A tyrosine on an exposed strand lies at the heart of this site on a metallophosphoesterase from Paenibacillus. Neighbouring strands offer methionine, leucine and valine side chains, and a helical stretch borders the sheet. The binder is a nanobody, whose three variable loops are called CDR1, CDR2 and CDR3.

Target sequence: MNMTQPIQEQDRFVQKEGHLVSDMGGEKVMMSIQSGRYYNLGSTGGHIWELIAEERTLAELVDALASEYEIEPEICRVQVVQFLEHLTREGLINVTRGA

Starting nanobody: ELQLVESGGGLVQAGGSLTVSCAASGRISRYPFMAWSRQAPGKERELVAGIDTDGRTVYADTVKGRFTISRDNAKNTLYLQMNSLKPEDTAMYYCAAVNIASRGFGPAYTYWGQGTQVTVSG

Predicted structure:
């Protein structure tokens, strides 16, 4: 599977197992047993992480977050895609390509 | 600066049990994660168990169901109870306290102990 293809609206994202996530002053921090690494996801990234406890499409994530933060959907989309790309590069989530 | 001292390692026969402990010089409740890692000869260090301030735990698949991580915040001590030990568990076991201060994806600031040797004979 080619990981260089841009993330699309129908792609689906879900957490991999083997991580602990804790709140630290409004930000989420993570320990990953599989990677052996530690991450600060931040507040918005932590919210994305919570949403993908169950499989979600990019479209569903953008809808939820744009409404929550009262931000233009396209601006929200860019930020969500950048964060999901980071999670994918670190091997923290499973990605299922749409159609 | 936090100091961590592991103890309780030793020689144990396969199928046996052993508990290793990690004493901290300061409050372990200040760190979002405490962990046990191990390093066998000729291999890279691997994370085997982690625990957060709420007591939630995570385990490597190779030890899941056999090892239990726990903490006692009042004594500033971390434990690893190891049951059903196998020769493959032979390693130096290291305690870690993890603080993640930088934003985004990056290296954590981690305190390590000197380790305690666990040797499992077949």

Residues are numbered sequentially along each chain, not by an antibody scheme. All structures and outcomes here are computed rather than measured, so real binding may differ.

That tyrosine is the target's Tyr38, and at the start the binder's Val98, Ile100 and Ala108 gather around it. The binder's Phe33 lies across the sheet, while its Phe105 reaches the helical stretch. Each mutant is made from the best design so far and compared with it.

The first mutant carries G106L in CDR3, where the glycine only grazes the target's Tyr38. Predicted stability is essentially unchanged. Leucine makes no more of that contact, and the binder's Arg56 loses its hydrogen bond to the backbone of target Val21. The added side chain seems to find little to rest on, and the edit is not kept.

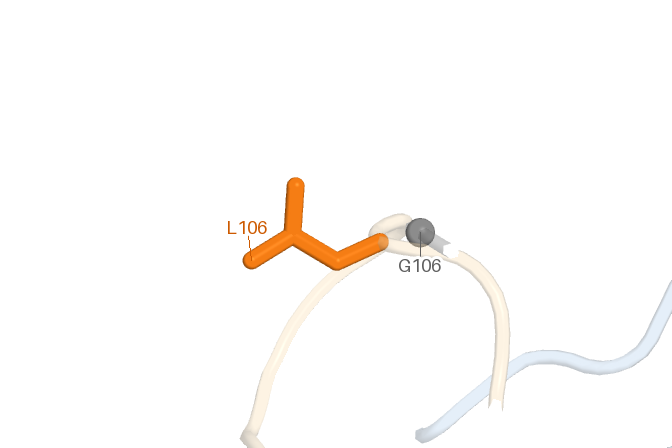
G106L, with no target residue near enough to draw; close-ups show the old side chain in gray, the new in orange and target residues in blue. Dashes in these pictures mark polar contacts in a single prediction; the discussion ignores those that don't recur across predictions.

A35V enlarges a CDR1 alanine that sits just within reach of the target's Met31 and Tyr38. The prediction hardly moves. Valine brushes the same residues just as lightly, apparently too short to close the gap, so alanine stays.

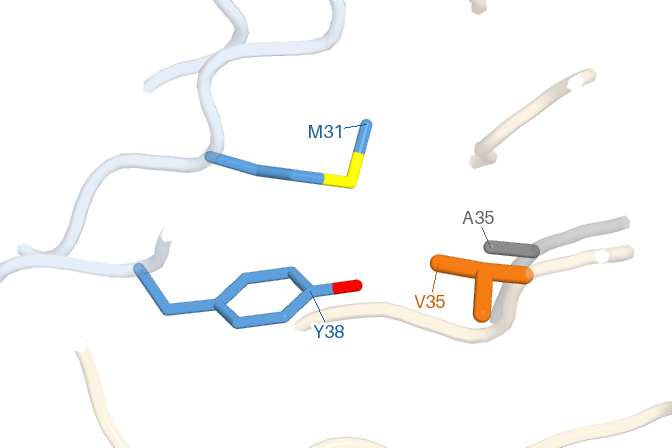
A35V beside target Met31 and Tyr38.

In CDR2, V58A shortens a valine that rests against the target's Gly18, Leu20 and Ile33. There is neither a predicted gain nor a loss. Alanine gives up Gly18 but holds Leu20 and Ile33, which suggests that valine's contact with Gly18 is worth little. The starting design remains in place.

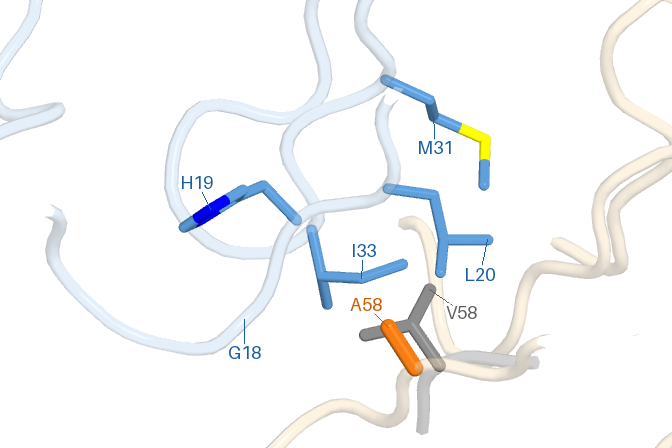
V58A with target Gly18, Leu20 and Ile33.

V58L lengthens the same valine, over the same patch of target Gly18, Leu20 and Ile33. This edit is predicted to stabilize the complex. Leucine keeps those partners and adds the target's His19. Elsewhere, binder Ala60 meets target Ile33, while binder Phe105 lets go of target Tyr39 and Glu90. The longer side chain probably covers this part of the sheet more fully, and Leu58 is carried forward.

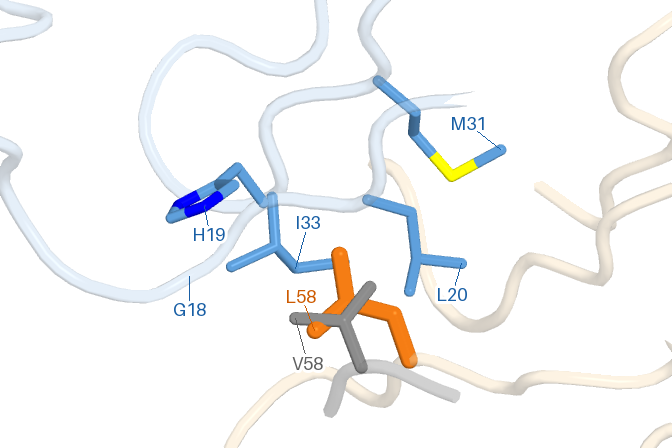
V58L with target Gly18, His19, Leu20 and Ile33.

Next door, Y59F removes the hydroxyl from a CDR2 tyrosine in marginal contact with the target's Ile33. The mutant comes out level with the best design so far. Phenylalanine is equally peripheral, so the hydroxyl appears to matter little to the interface. Tyr59 is retained.

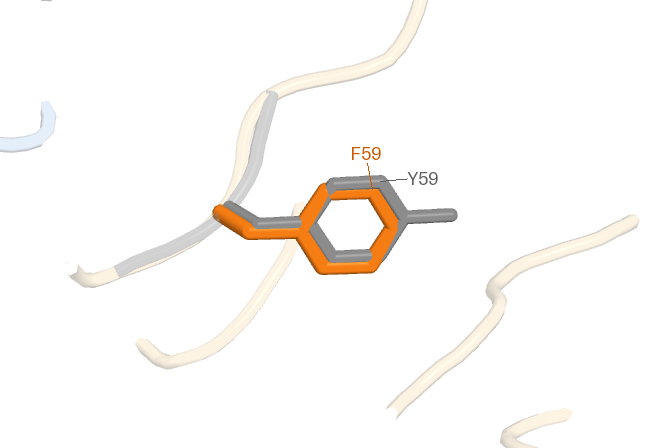
Y59F, with no target residue close enough to show.

A108L alters a CDR3 alanine that lies against the target's Tyr38 and shares a backbone hydrogen bond with it. The result is a predicted gain. Leucine spreads over the target's Val29, Tyr38, Tyr39 and Asn40. A position held by backbone pairing is often a good place to add bulk, and here the larger side chain likely buries surface that a methyl group leaves open. Leu108 joins the design.

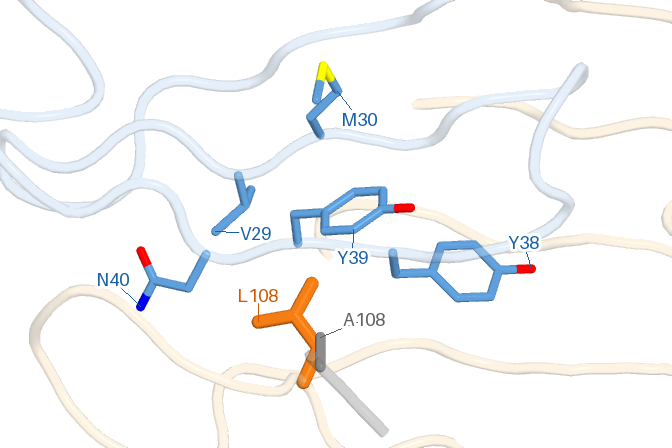
A108L among target Val29, Tyr38, Tyr39 and Asn40.

P107Y replaces the adjacent CDR3 proline, which has no lasting contact with the target. The complex is predicted to become more stable. Tyrosine lies against the target's Arg37, Tyr39 and Glu90 and forms hydrogen bonds with Arg37 and Glu90. Binder Phe33 also picks up target Tyr38, while binder Ile100 leaves target Val29. A ring tipped with a hydroxyl, which can both donate and accept, plausibly suits this oppositely charged pair. Tyr107 is kept.

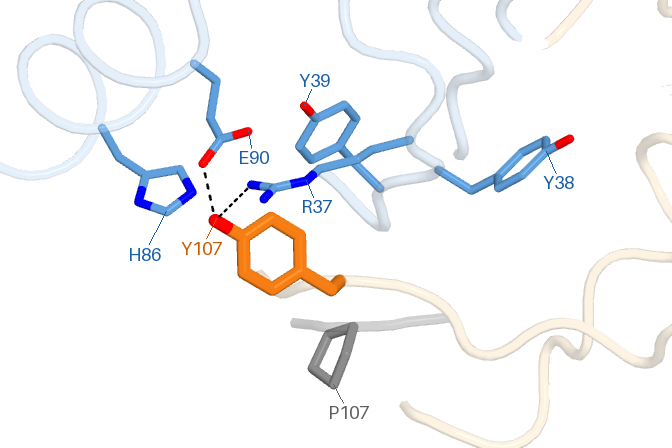
P107Y with target Arg37, Tyr39 and Glu90.

In CDR1, P32V exchanges a proline that sits on the target's Met24 and Val29. Predicted stability stays about where it was. Valine covers the same residues, but other contacts shift: binder Asp52 gains target Leu20 and a hydrogen bond to Ser22, for example, while binder Phe33 and Thr110 lose target Tyr38. These shifts may cancel out, and proline stays.

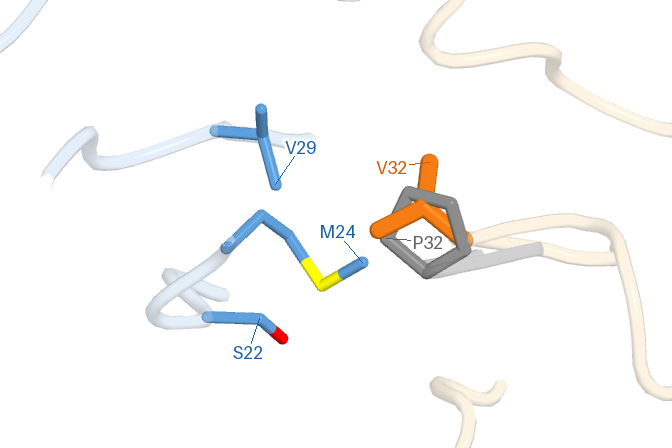
P32V near target Ser22, Met24 and Val29.

F105Y adds a hydroxyl to the CDR3 ring nestled against the target's Leu41, Phe83 and His86. The edit is predicted to be neutral. Tyrosine has the same partners, and binder Arg103 gains a hydrogen bond to the backbone of target Gly25. The ring seems to do the work with or without a hydroxyl, and Phe105 remains.

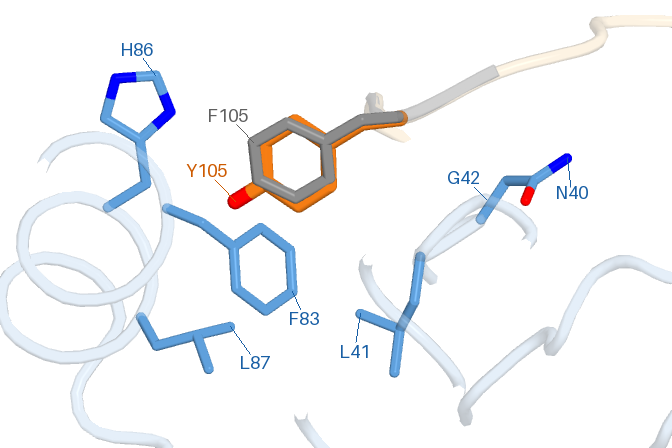
F105Y against target Leu41, Phe83 and His86.

L108A returns to alanine at the binder position where leucine spans the target's Val29, Tyr38, Tyr39 and Asn40. This is predicted to destabilize the complex. Alanine holds only Tyr38, with the backbone hydrogen bond intact. Among other shifts, binder Tyr107 no longer lies against target Arg37, although binder Ile100 regains target Val29. Since the backbone pairing survives, leucine's advantage probably comes from its side chain, and Leu108 stays.

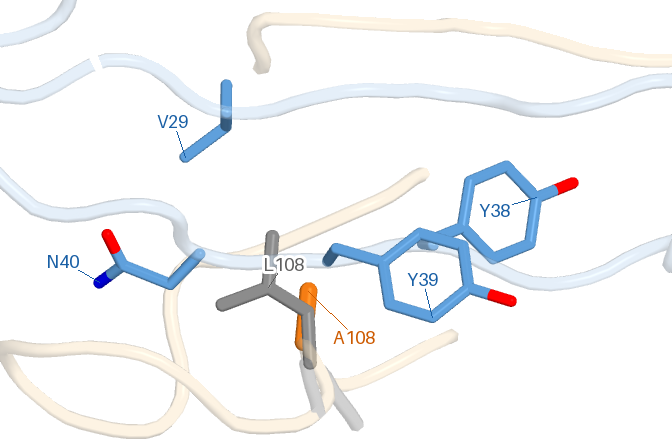
L108A with target Val29, Tyr38, Tyr39 and Asn40.

G50R puts arginine in place of a CDR2 glycine that lightly touches the target's Leu20 and Met31. A large predicted loss follows. The mutant cannot be placed on the target with confidence, so there are no new contacts to interpret. A long, charged side chain may simply not fit against this nonpolar patch. The edit is dropped.

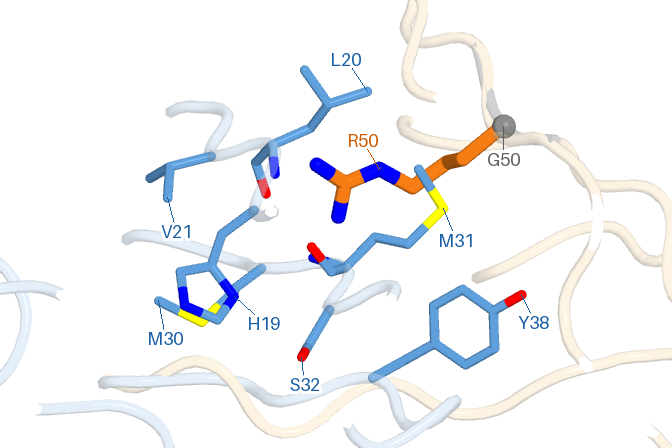
G50R laid onto the earlier design's pose, with target Leu20, Met31 and Tyr38.

Y107W swaps the binder tyrosine that contacts the target's Tyr39 and hydrogen-bonds to its Arg37 and Glu90. The swap is predicted to destabilize the complex. Tryptophan still lies against all of them and bonds to Glu90, but the hydrogen bond to Arg37 is gone. Its ring NH can donate but not accept, which would explain a poorer match to arginine. The design keeps Tyr107.

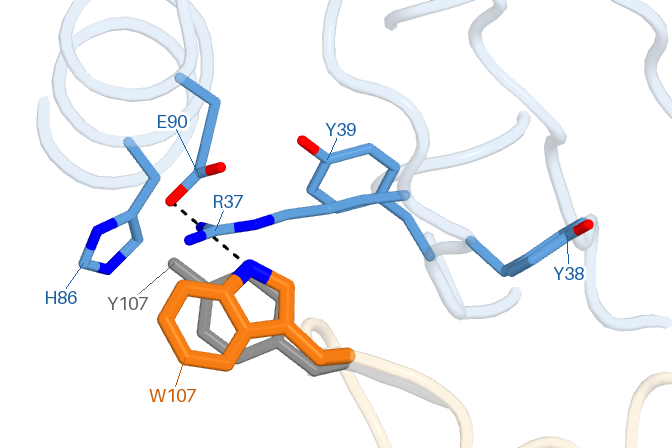
Y107W with target Arg37, Tyr39 and Glu90.

With F105T, a small polar residue replaces the CDR3 ring that meets the target's Leu41, Phe83 and His86. The outcome is a predicted loss. Threonine finds no stable partner, and the flanking glycines lose backbone hydrogen bonds, binder Gly104 to target Glu27 and binder Gly106 to target Asn40. Given that tyrosine is tolerated here, an aromatic ring likely anchors this whole stretch of loop. Phe105 stays.

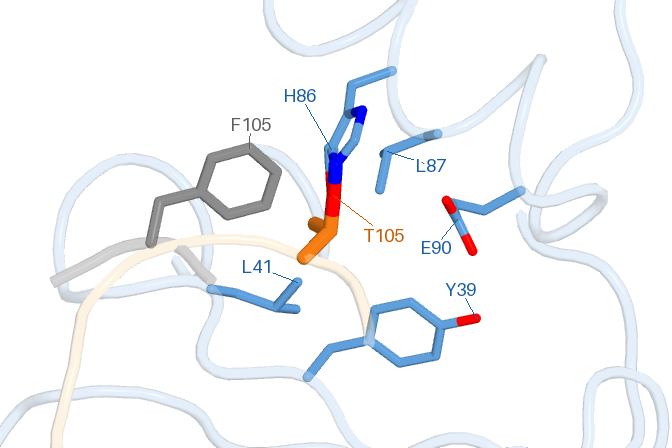
F105T, with the old binder laid onto the new pose, near target Leu41, His86 and Leu87.

T110P changes a threonine late in CDR3 that leans on the target's Tyr38. Here the prediction is a gain in stability. Proline leans on Tyr38 too, so the differences lie elsewhere. Binder Arg103 contacts target Glu27 and hydrogen-bonds to the backbone of Gly25, binder Ile100 recovers target Val29, and binder Phe33 loses Tyr38. Proline restricts the backbone and may hold the loop in a favorable shape, though the contacts cannot establish that. Pro110 is carried forward.

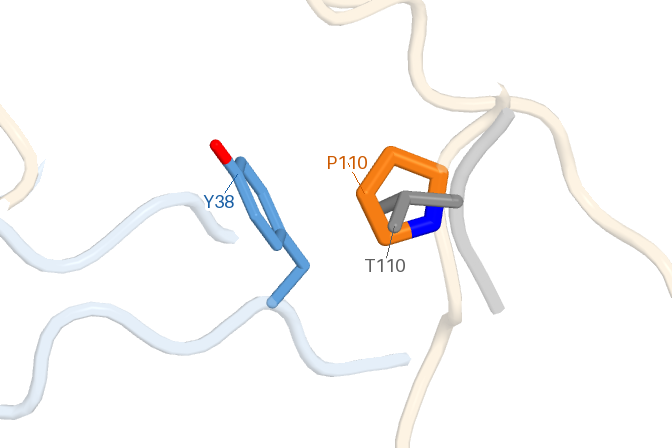
T110P beside target Tyr38.

G50R is now made in the design containing Pro110, where the binder's glycine still skims the target's Leu20 and Met31. It is predicted to destabilize the complex severely. Again no reliable arrangement of the two proteins emerges, which suggests a local problem that the change in CDR3 does not relieve. Gly50 is retained.

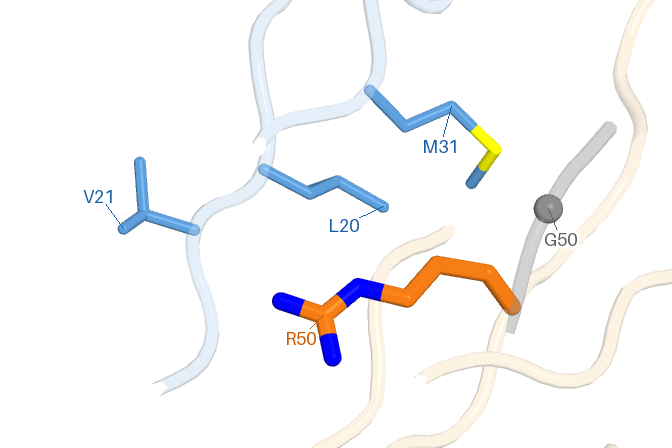
G50R with target Leu20, Val21 and Met31.

D54N removes the charge from a CDR2 aspartate that makes no consistent contact with the target. The predicted effect is negligible. Asparagine does not engage the target either, so charge at this position seems unimportant, and the edit is not adopted.

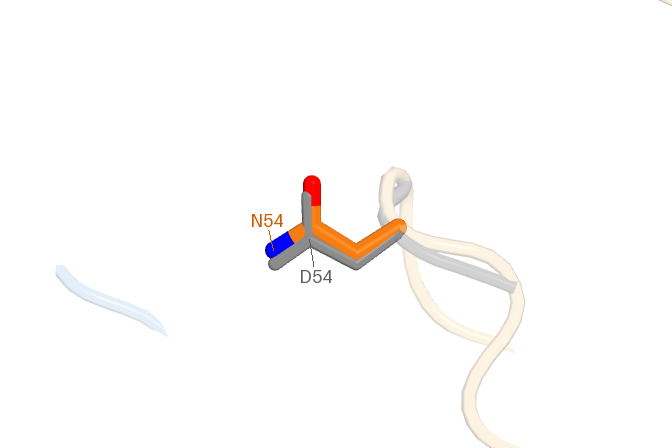
D54N, with no target residue within drawing distance.

G104A adds a methyl group to the CDR3 glycine whose backbone hydrogen-bonds to the target's Glu27 and Asn40. The predicted loss is large. Alanine loses those bonds and only grazes Asn40, and binder Arg103 loses its bond to the backbone of target Gly25. Glycine can adopt backbone angles that are strained for other residues, and this part of the loop may need them, or may lack room for a methyl. Gly104 stays.

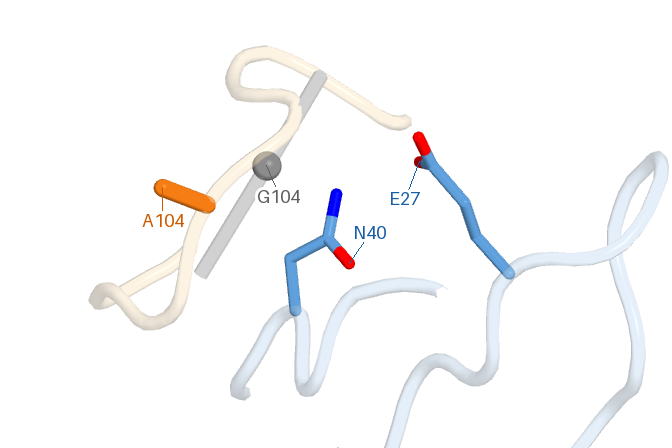
G104A with target Glu27 and Asn40.

G50E places glutamate at the CDR2 glycine lying just off the target's Leu20 and Met31. The complex is predicted to be strongly destabilized. Glutamate presses against both residues, and binder Phe33 loses touch with target Ser22. More contact need not help when it puts a charge on nonpolar surface. Since arginine also fares badly, the likely trouble is bulk or buried charge of either sign, and the edit is discarded.

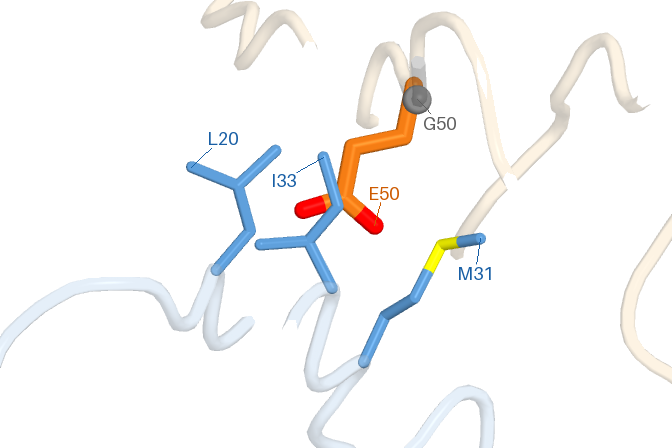
G50E with target Leu20, Met31 and Ile33.

The best design overall combines V58L, P107Y, A108L and T110P. It is predicted to form a far more stable complex than the starting nanobody, and its interface is modelled with confidence.

Final nanobody: ELQLVESGGGLVQAGGSLTVSCAASGRISRYPFMAWSRQAPGKERELVAGIDTDGRTLYADTVKGRFTISRDNAKNTLYLQMNSLKPEDTAMYYCAAVNIASRGFGYLYPYWGQGTQVTVSG

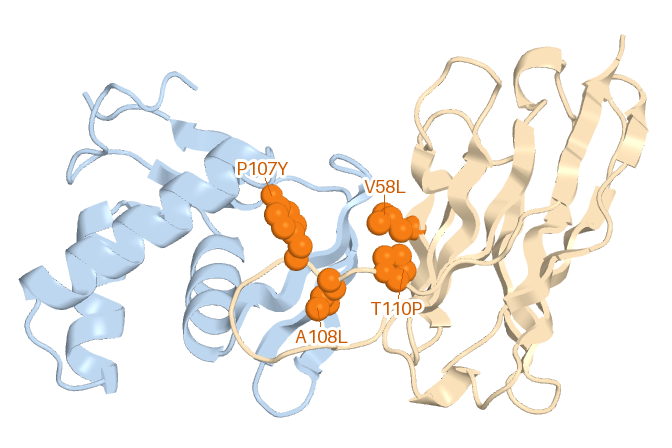
The whole final complex, with the target in pale blue, the binder in pale orange and the side chains that differ from the start as orange spheres.

The predictions favor a binder whose CDR3 pairs its backbone with the target strand at Tyr38 and Asn40 and covers the surface around it. Binder position 105 wants an aromatic ring against target Leu41, Phe83 and His86. Position 107 does best with tyrosine, which bonds to both target Arg37 and Glu90. Leucine is preferred to alanine at 108, and proline to threonine at 110. In the final model, binder Arg103 also forms a salt bridge with target Glu27.

Across the rest of the sheet, the predictions favor nonpolar cover, with the binder's Phe33, Leu47 and Leu58 over the patch formed by target Leu20, Met31 and Ile33. The edits at binder positions 32, 35, 54, 59 and 106 make little predicted difference. The changes to avoid in the binder are shrinking the side chain at 105 or 108, giving up the hydroxyl at 107, adding even a methyl to Gly104, and putting a large charged residue in place of Gly50.